# Designing a minibinder against a bacterial DUF192 domain-containing protein

Target sequence: MPTRHVAIVDETTGRTLAAEARVAERFGERLRGLMFTARLRPGEGLVIVPCASIHMLGMRFPIDAVFFDRAGVVTKVVRGLRPWVGLAFAPRGTRGVAELPLGAAVETEAGHRLRFEPPL

Starting binder, 94 residues: DEKMKKAAKVLFKLFKAYAKNEDVDSPEVKAQILKSAKEIAKILGLDMSVDQYVKRLKKFLEHKMGKAFIEYLMNNPEEFKELMEEPKEFIKEQ

Folding the sequences together gives this model.
């Protein structure tokens, strides 16, 4: 099946977080995440839905993680999750997470509103 | 890349040991957590003390996310093997 992609914009700052983020919706895809992936380039990313937690086992590079609720409101940001050691858990109400290249979420904070194009 | 494969094999051994008992406090699982943490930290040169990494691994194993992940891998061992052998550019794939 073809994998769909979305752009992610932090509407609060006006900053584009990802121009082309892959969406992982299937159980296996969500569990694998970016494990053993070679890299993420600027503008790339992975949106995992549903999801409220991250492990970095099997990762090759650090990431920024932006957790969001059903309205697209950011519930938690974790910057610089390190390969193999990183672990994060989001608050209740979290719908999913955007895993982004290191530095992509530098201005994004909890309470900001995300827009997905096309909508999730 | 060779170090990543070695670390992944150590991780899989930990998951297999955990899947047999699912009790992080059992002597067998506790010993394997410590052993795996030491090996992975050494192989990859992790910037975290072994004691801290043991706590991270234990927390992962106890969480429903970790339990679901391990169950998936034990039921799909060839998929895990393929990922370890042939890393891909997942973002660019159709």
């Amino acid at each position: 099946m073809p994998t769909r992609h979305v752009a992610i914009v932090d509407e609060t700052t006006g900053r584009t977080l990802a121009a082309e983020a892959r969406v992982a919706e299937r159980f296996g895809e969500r569990l694998r995440g970016l494990m053993f992936t070679a890299r993420l380039r600027p503008g790339e990313g992975l949106v995992i839905v549903p999801c409220a937690s991250i492990h970095m086992l099997g990762m090759r590079f650090p990431i920024d993680a932006v957790f969001f609720d059903r309205a697209g409101v950011v519930t938690k940001v974790v910057r610089g999750l390190r390969p193999w050691v990183g672990l994060a858990f989001a608050p209740r109400g979290t719908r999913g997470v955007a895993e982004l290249p290191l530095g992509a979420a530098v201005e994004t904070e909890a309470g900001h509103r995300l827009r997905f194009e096309p909508p999730l | 890349d060779e170090k990543m494969k070695k670390a992944a094999k150590v991780l899989f051994k930990l998951f297999k040991a955990y899947a047999k008992n699912e009790d992080v406090d059992s002597p067998e699982v506790k010993a394997q957590i410590l052993k795996s943490a030491k090996e992975i930290a050494k192989i990859l040169g992790l910037d975290m003390s072994v004691d801290q990494y043991v706590k991270r691994l234990k927390k992962f194993l106890e969480h429903k996310m970790g339990k679901a992940f391990i169950e998936y891998l034990m039921n799909n061992p060839e998929e895990f093997k393929e990922l370890m052998e042939e890393p891909k550019e997942f973002i660019k794939e159709q």

The site on the target took in helical residues Phe27, Leu31 and Arg32, strand residues including His55, Leu87 and Phe89, and loops bearing Phe36, Arg60, Trp84 and Val85. All structures and outcomes here came from computation, and none was measured in an assay. Each mutant was compared with its parent, the best design up to that point.

## 1. p.Pro87Phe

Note on p.Pro87Phe: predicted binding fell sharply. The binder's loop residue Pro87 had rested against target Arg60, but the mutant could not be placed reliably on the target. Proline restrains the backbone, and the loop may have needed that restraint.

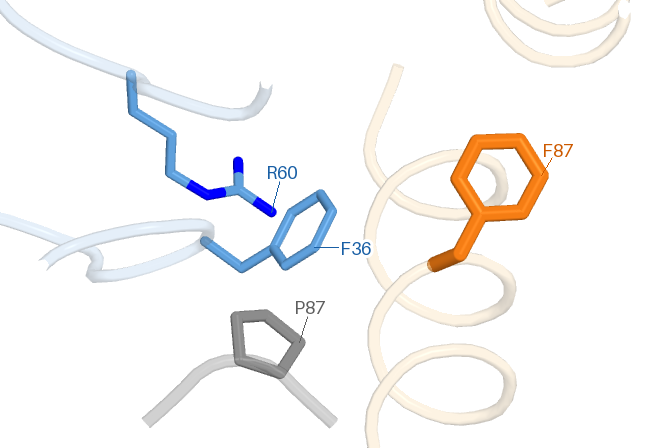
The p.Pro87Phe mutant laid onto the parent's pose, with the old side chain in gray, the new in orange, and target Phe36 and Arg60 in blue. Dashes in these pictures mark polar contacts in a single prediction; the text goes by what most predictions agree on, which may be fewer bonds.

## 2. p.Ala7Gln

According to the prediction, p.Ala7Gln made the binder far worse at holding the target. Ala7, in binder helix 1, had lain against target Trp84, and with glutamine no dependable complex emerged. A longer, polar side chain probably fitted poorly beside the indole ring.

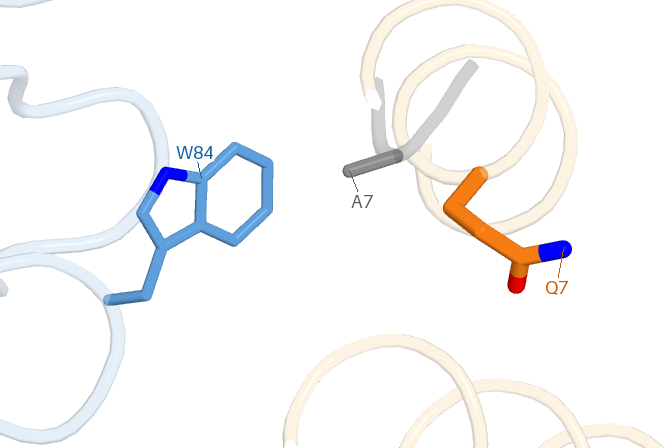
The p.Ala7Gln mutant laid onto the parent's pose, beside target Trp84.

## 3. p.Leu44Val and p.Leu46Met

With p.Leu44Val and p.Leu46Met together, the modelled interaction was disfavoured. Binder position 44, in helix 2, still touched target Trp84, while loop position 46 kept target Val85 but lost Trp84. A backbone hydrogen bond to target Arg82 disappeared, and one to target Phe36 appeared. Looser packing around the tryptophan may explain the decline, though neither change could be blamed alone.

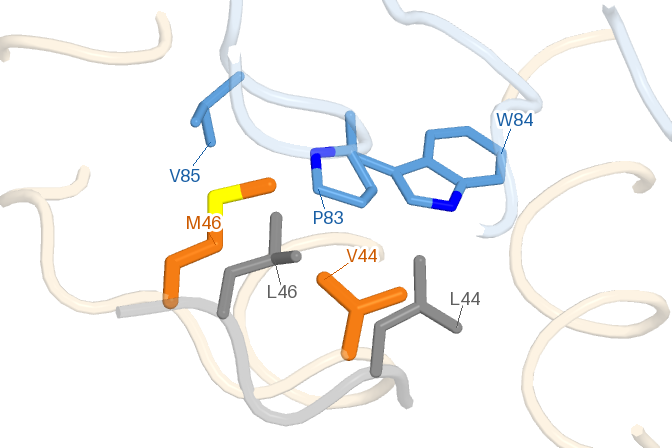
The p.Leu44Val and p.Leu46Met changes with target Pro83, Trp84 and Val85.

## 4. p.Leu83Asp

When it came to p.Leu83Asp, predicted binding got much worse. Leu83, in binder helix 5, had packed against target Arg32 and Phe36; the mutant's placement was uncertain. Although aspartate can pair with arginine, putting a charge against the phenyl ring was probably too costly.

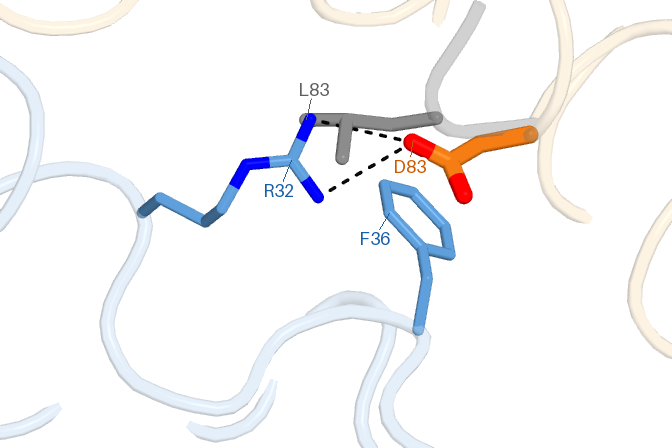
The p.Leu83Asp change with target Arg32 and Phe36.

## 5. p.Ala8Met

Note on p.Ala8Met: predicted binding went up. In binder helix 1, Ala8 had touched only target Phe36, whereas methionine reached Trp84 as well. Its flexible, nonpolar chain plausibly filled space between the two aromatic residues. This mutant became the parent.

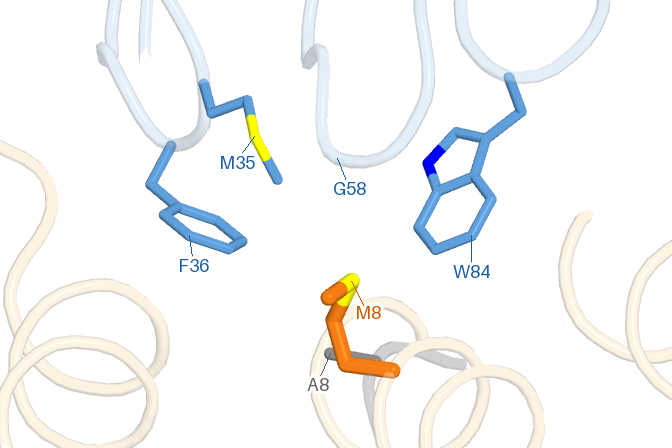
The p.Ala8Met change with target Met35, Phe36, Gly58 and Trp84.

## 6. p.Leu46Arg

The prediction had p.Leu46Arg making the binder much worse at holding the target. The binder's loop leucine had covered target Trp84 and Val85, and arginine left no trustworthy binding arrangement. This nonpolar patch likely offered little to compensate for burying a charge.

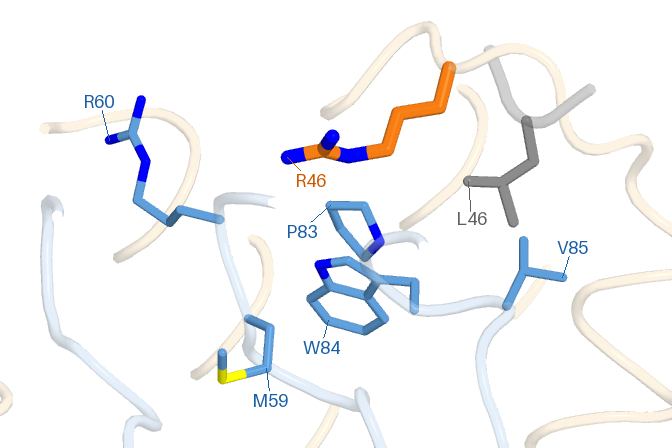
The p.Leu46Arg change with target Arg60, Pro83, Trp84 and Val85.

## 7. p.Arg56Asn

Under p.Arg56Asn, the computed interaction was essentially unaffected. Like arginine, asparagine at this position in binder helix 3 hydrogen-bonded to the backbone of target Val85, although binder Lys59 lost touch with target Phe89. The positive charge seemed dispensable here, but the parent was retained.

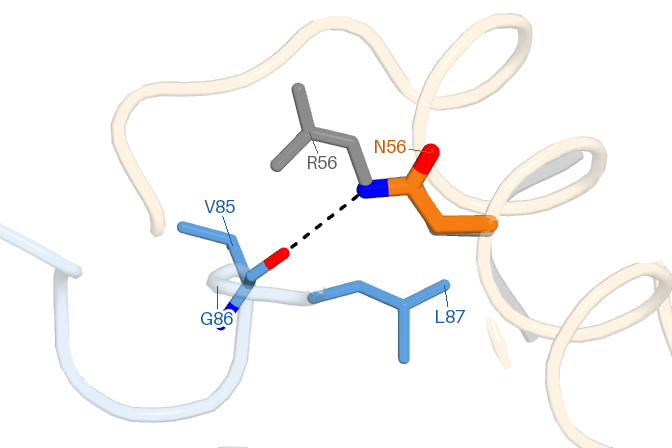
The p.Arg56Asn change with target Val85, Gly86 and Leu87.

## 8. p.Leu83Met

As for p.Leu83Met, predicted binding stayed about where it was. Methionine in binder helix 5 preserved the contact with target Phe36 and added Arg32, while binder Glu89 lost its salt bridge to target Arg41. Set beside the aspartate mutant, this suggested that nonpolar character mattered more than exact shape. The change was not kept.

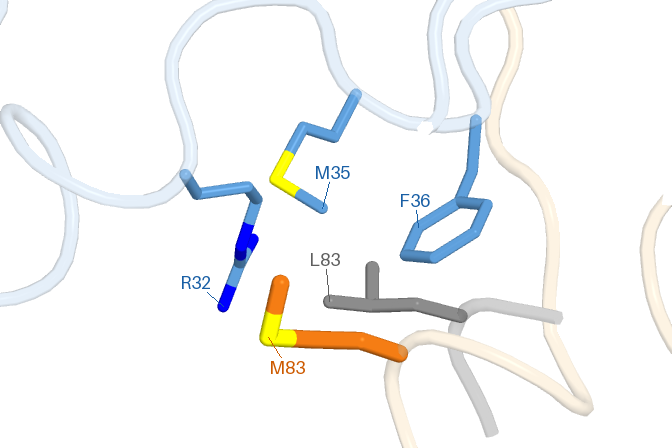
The p.Leu83Met change with target Arg32, Met35 and Phe36.

## 9. p.Met48Ile

Note on p.Met48Ile: computed binding rose. Both side chains at this binder loop position packed against target Val85, and binder Pro87 lost its contact with target Ala38, so the contacts did not explain the gain. The branched, less flexible isoleucine may have steadied the loop. It joined Met8 in the new parent.

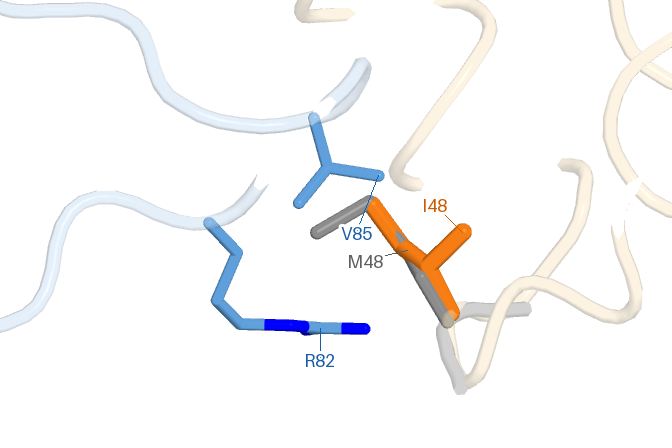
The p.Met48Ile change with target Arg82 and Val85.

## 10. p.Arg56Gln and p.Pro87Tyr

According to the prediction, p.Arg56Gln with p.Pro87Tyr left the binder far worse at holding the target. Binder Gln56 only grazed target Val85 and Leu87, without arginine's hydrogen bond. Binder Tyr87 met target Phe36 instead of Arg60, and helix 5 lost contacts with target Arg32, Met35 and Phe36. The earlier phenylalanine result cast suspicion on losing the proline, but the two effects were not separated.

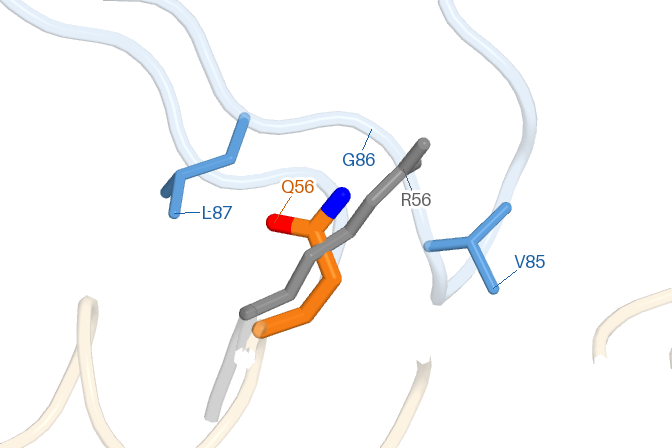
The p.Arg56Gln change with target Val85, Gly86 and Leu87.

## 11. p.Ile40Leu and p.Phe60Leu

Under p.Ile40Leu and p.Phe60Leu, the modelled interaction was strongly disfavoured. Binder Ile40, in helix 2, had touched target Trp84, and binder Phe60, in helix 3, had spanned target His55, Leu57 and Leu87. The mutant had no well-defined position on the target. Both changes kept nonpolar character, so altered shape or size at either site may have been responsible.

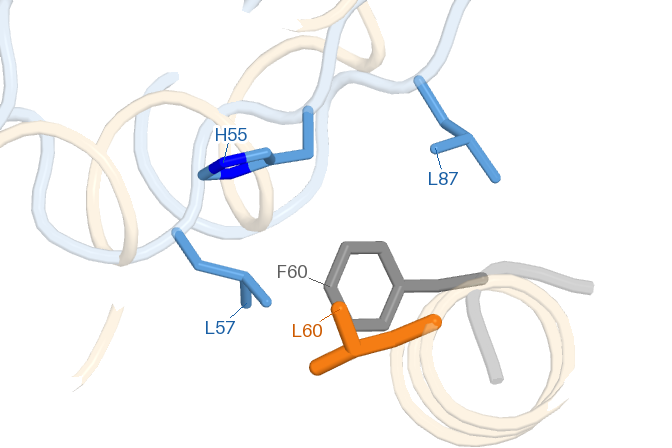
The p.Phe60Leu change laid onto the parent's pose, with target His55, Leu57 and Leu87.

## 12. p.Ala41Ile

When it came to p.Ala41Ile, predicted binding hardly moved. Neither side chain at this position in binder helix 2 made lasting contact with the target, which may be why the extra bulk was tolerated. Binder Tyr53 stopped packing against target Val85, and the parent was retained.

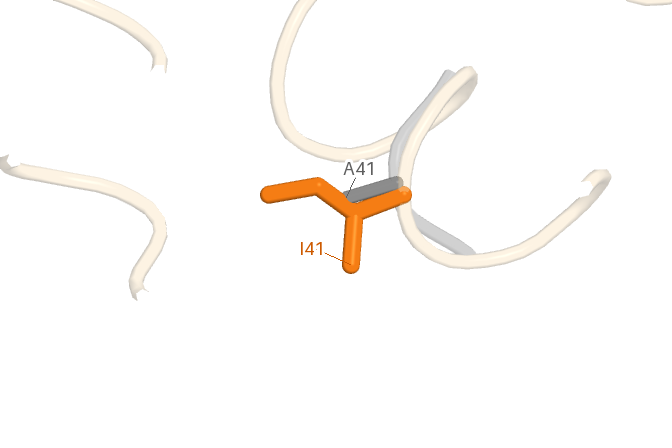
The p.Ala41Ile change, with no target residue near enough to draw.

## 13. p.Ile70Val and p.Glu86Asn

Note on p.Ile70Val with p.Glu86Asn: predicted binding went up. Neither binder position, 70 in helix 4 or 86 in a loop, consistently touched the target before or after. The contacts therefore offered no explanation, and neither change could be credited alone. Both were carried into the new parent.

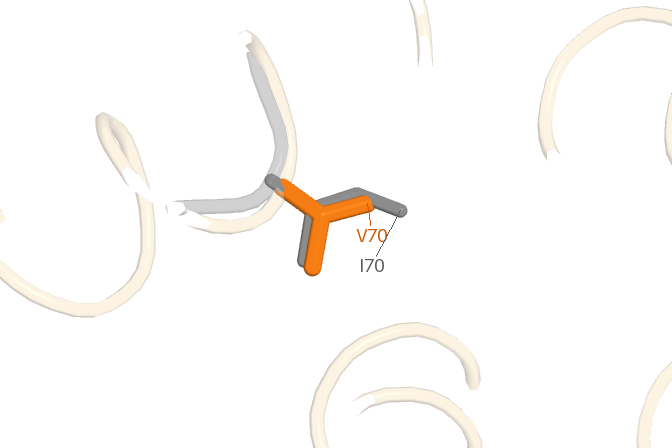
The p.Ile70Val change, with no target residue near enough to draw.

## 14. p.Met65Tyr

By the prediction, p.Met65Tyr made the binder worse at holding the target. Met65, in binder helix 4, had lain along target Ser53, Ile54 and His55, but tyrosine reached only Ser53. Binder Ile91 also lost target Glu20. A rigid ring probably followed this strand less well than a flexible chain.

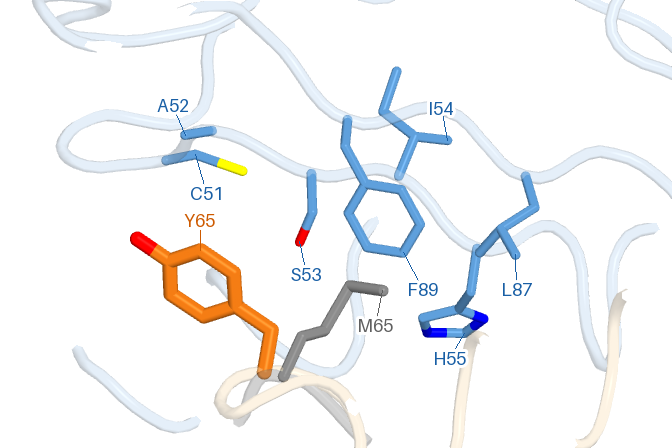
The p.Met65Tyr change with target Ser53, Ile54, His55, Leu87 and Phe89.

## 15. p.Pro87Ala

Under p.Pro87Ala, the computed interaction was heavily disfavoured. The binder's loop proline had touched target Ala38 and Arg60, while alanine touched Phe36 instead. Target Arg32 lost its hydrogen bond with binder Tyr72 and its packing with binder Glu79 and Phe80, gaining only binder Leu83. Since small and large replacements both fared badly, proline's ring and backbone restraint seemed the likely requirement.

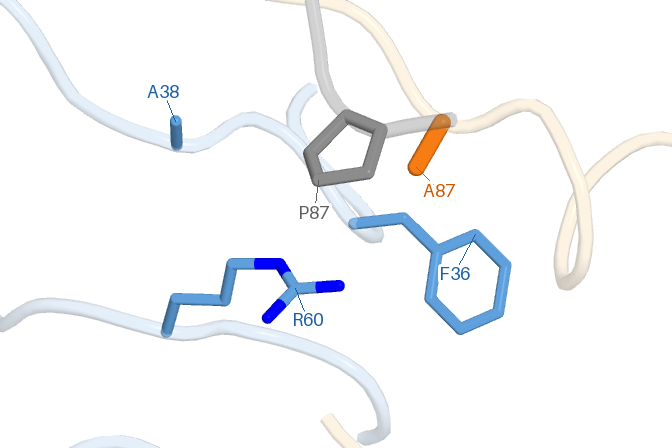
The p.Pro87Ala change with target Phe36, Ala38 and Arg60.

## 16. p.Tyr72Leu

Turning to p.Tyr72Leu, predicted binding got worse. Tyr72, in binder helix 4, had covered target Phe27, Gly28 and Leu31 and hydrogen-bonded to Arg32. Leucine kept only Leu31, and packing around target Arg32 shifted as in the alanine mutant. Losing both the broad ring and its hydroxyl plausibly accounted for the drop.

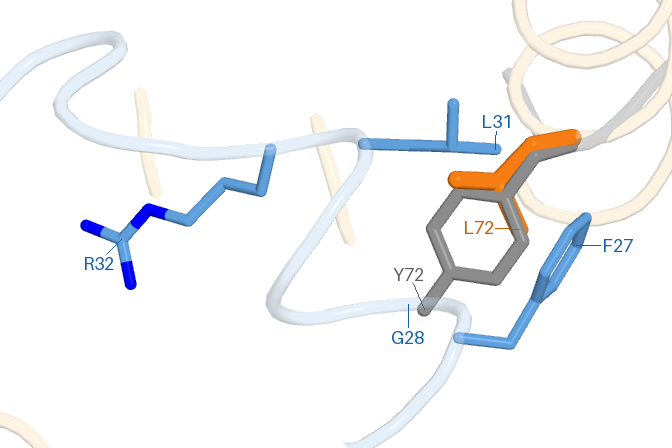
The p.Tyr72Leu change with target Phe27, Gly28, Leu31 and Arg32.

## What this target wants from a binder

The best design was mutant 13, carrying p.Ala8Met, p.Met48Ile, p.Ile70Val and p.Glu86Asn. It was predicted to bind far better than the starting design, with a confidently modelled interface.

Final sequence: DEKMKKAMKVLFKLFKAYAKNEDVDSPEVKAQILKSAKEIAKILGLDISVDQYVKRLKKFLEHKMGKAFVEYLMNNPEEFKELMENPKEFIKEQ

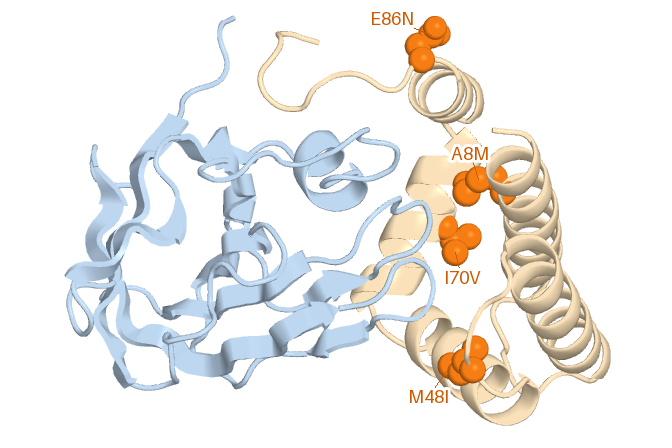
The final complex, with the target in pale blue, the binder in pale orange and the side chains that differ from the start as orange spheres.

The predictions favoured close nonpolar packing around target Phe36, Trp84 and Val85. In the binder, that meant small Ala7, longer Met8, branched Ile48, and leucine or methionine at 83, with Ile40, Leu44 and Leu46 best left in place. Binder Phe60 and flexible Met65 covered the strand around target His55, although Phe60 was only changed as part of a pair.

They also favoured binder Tyr72, whose ring and hydrogen bond suited the target helix from Phe27 to Arg32, and proline at binder position 87. Arginine or asparagine at binder position 56 could bond to the backbone of target Val85. Binder Asp1, Glu79 and Glu89 formed salt bridges with target arginines, but their importance went untested.

The changes to avoid, by these predictions, were charge at binder positions 46 and 83, a long polar side chain at 7, a bulky ring at 65, and the loss of Tyr72 or Pro87.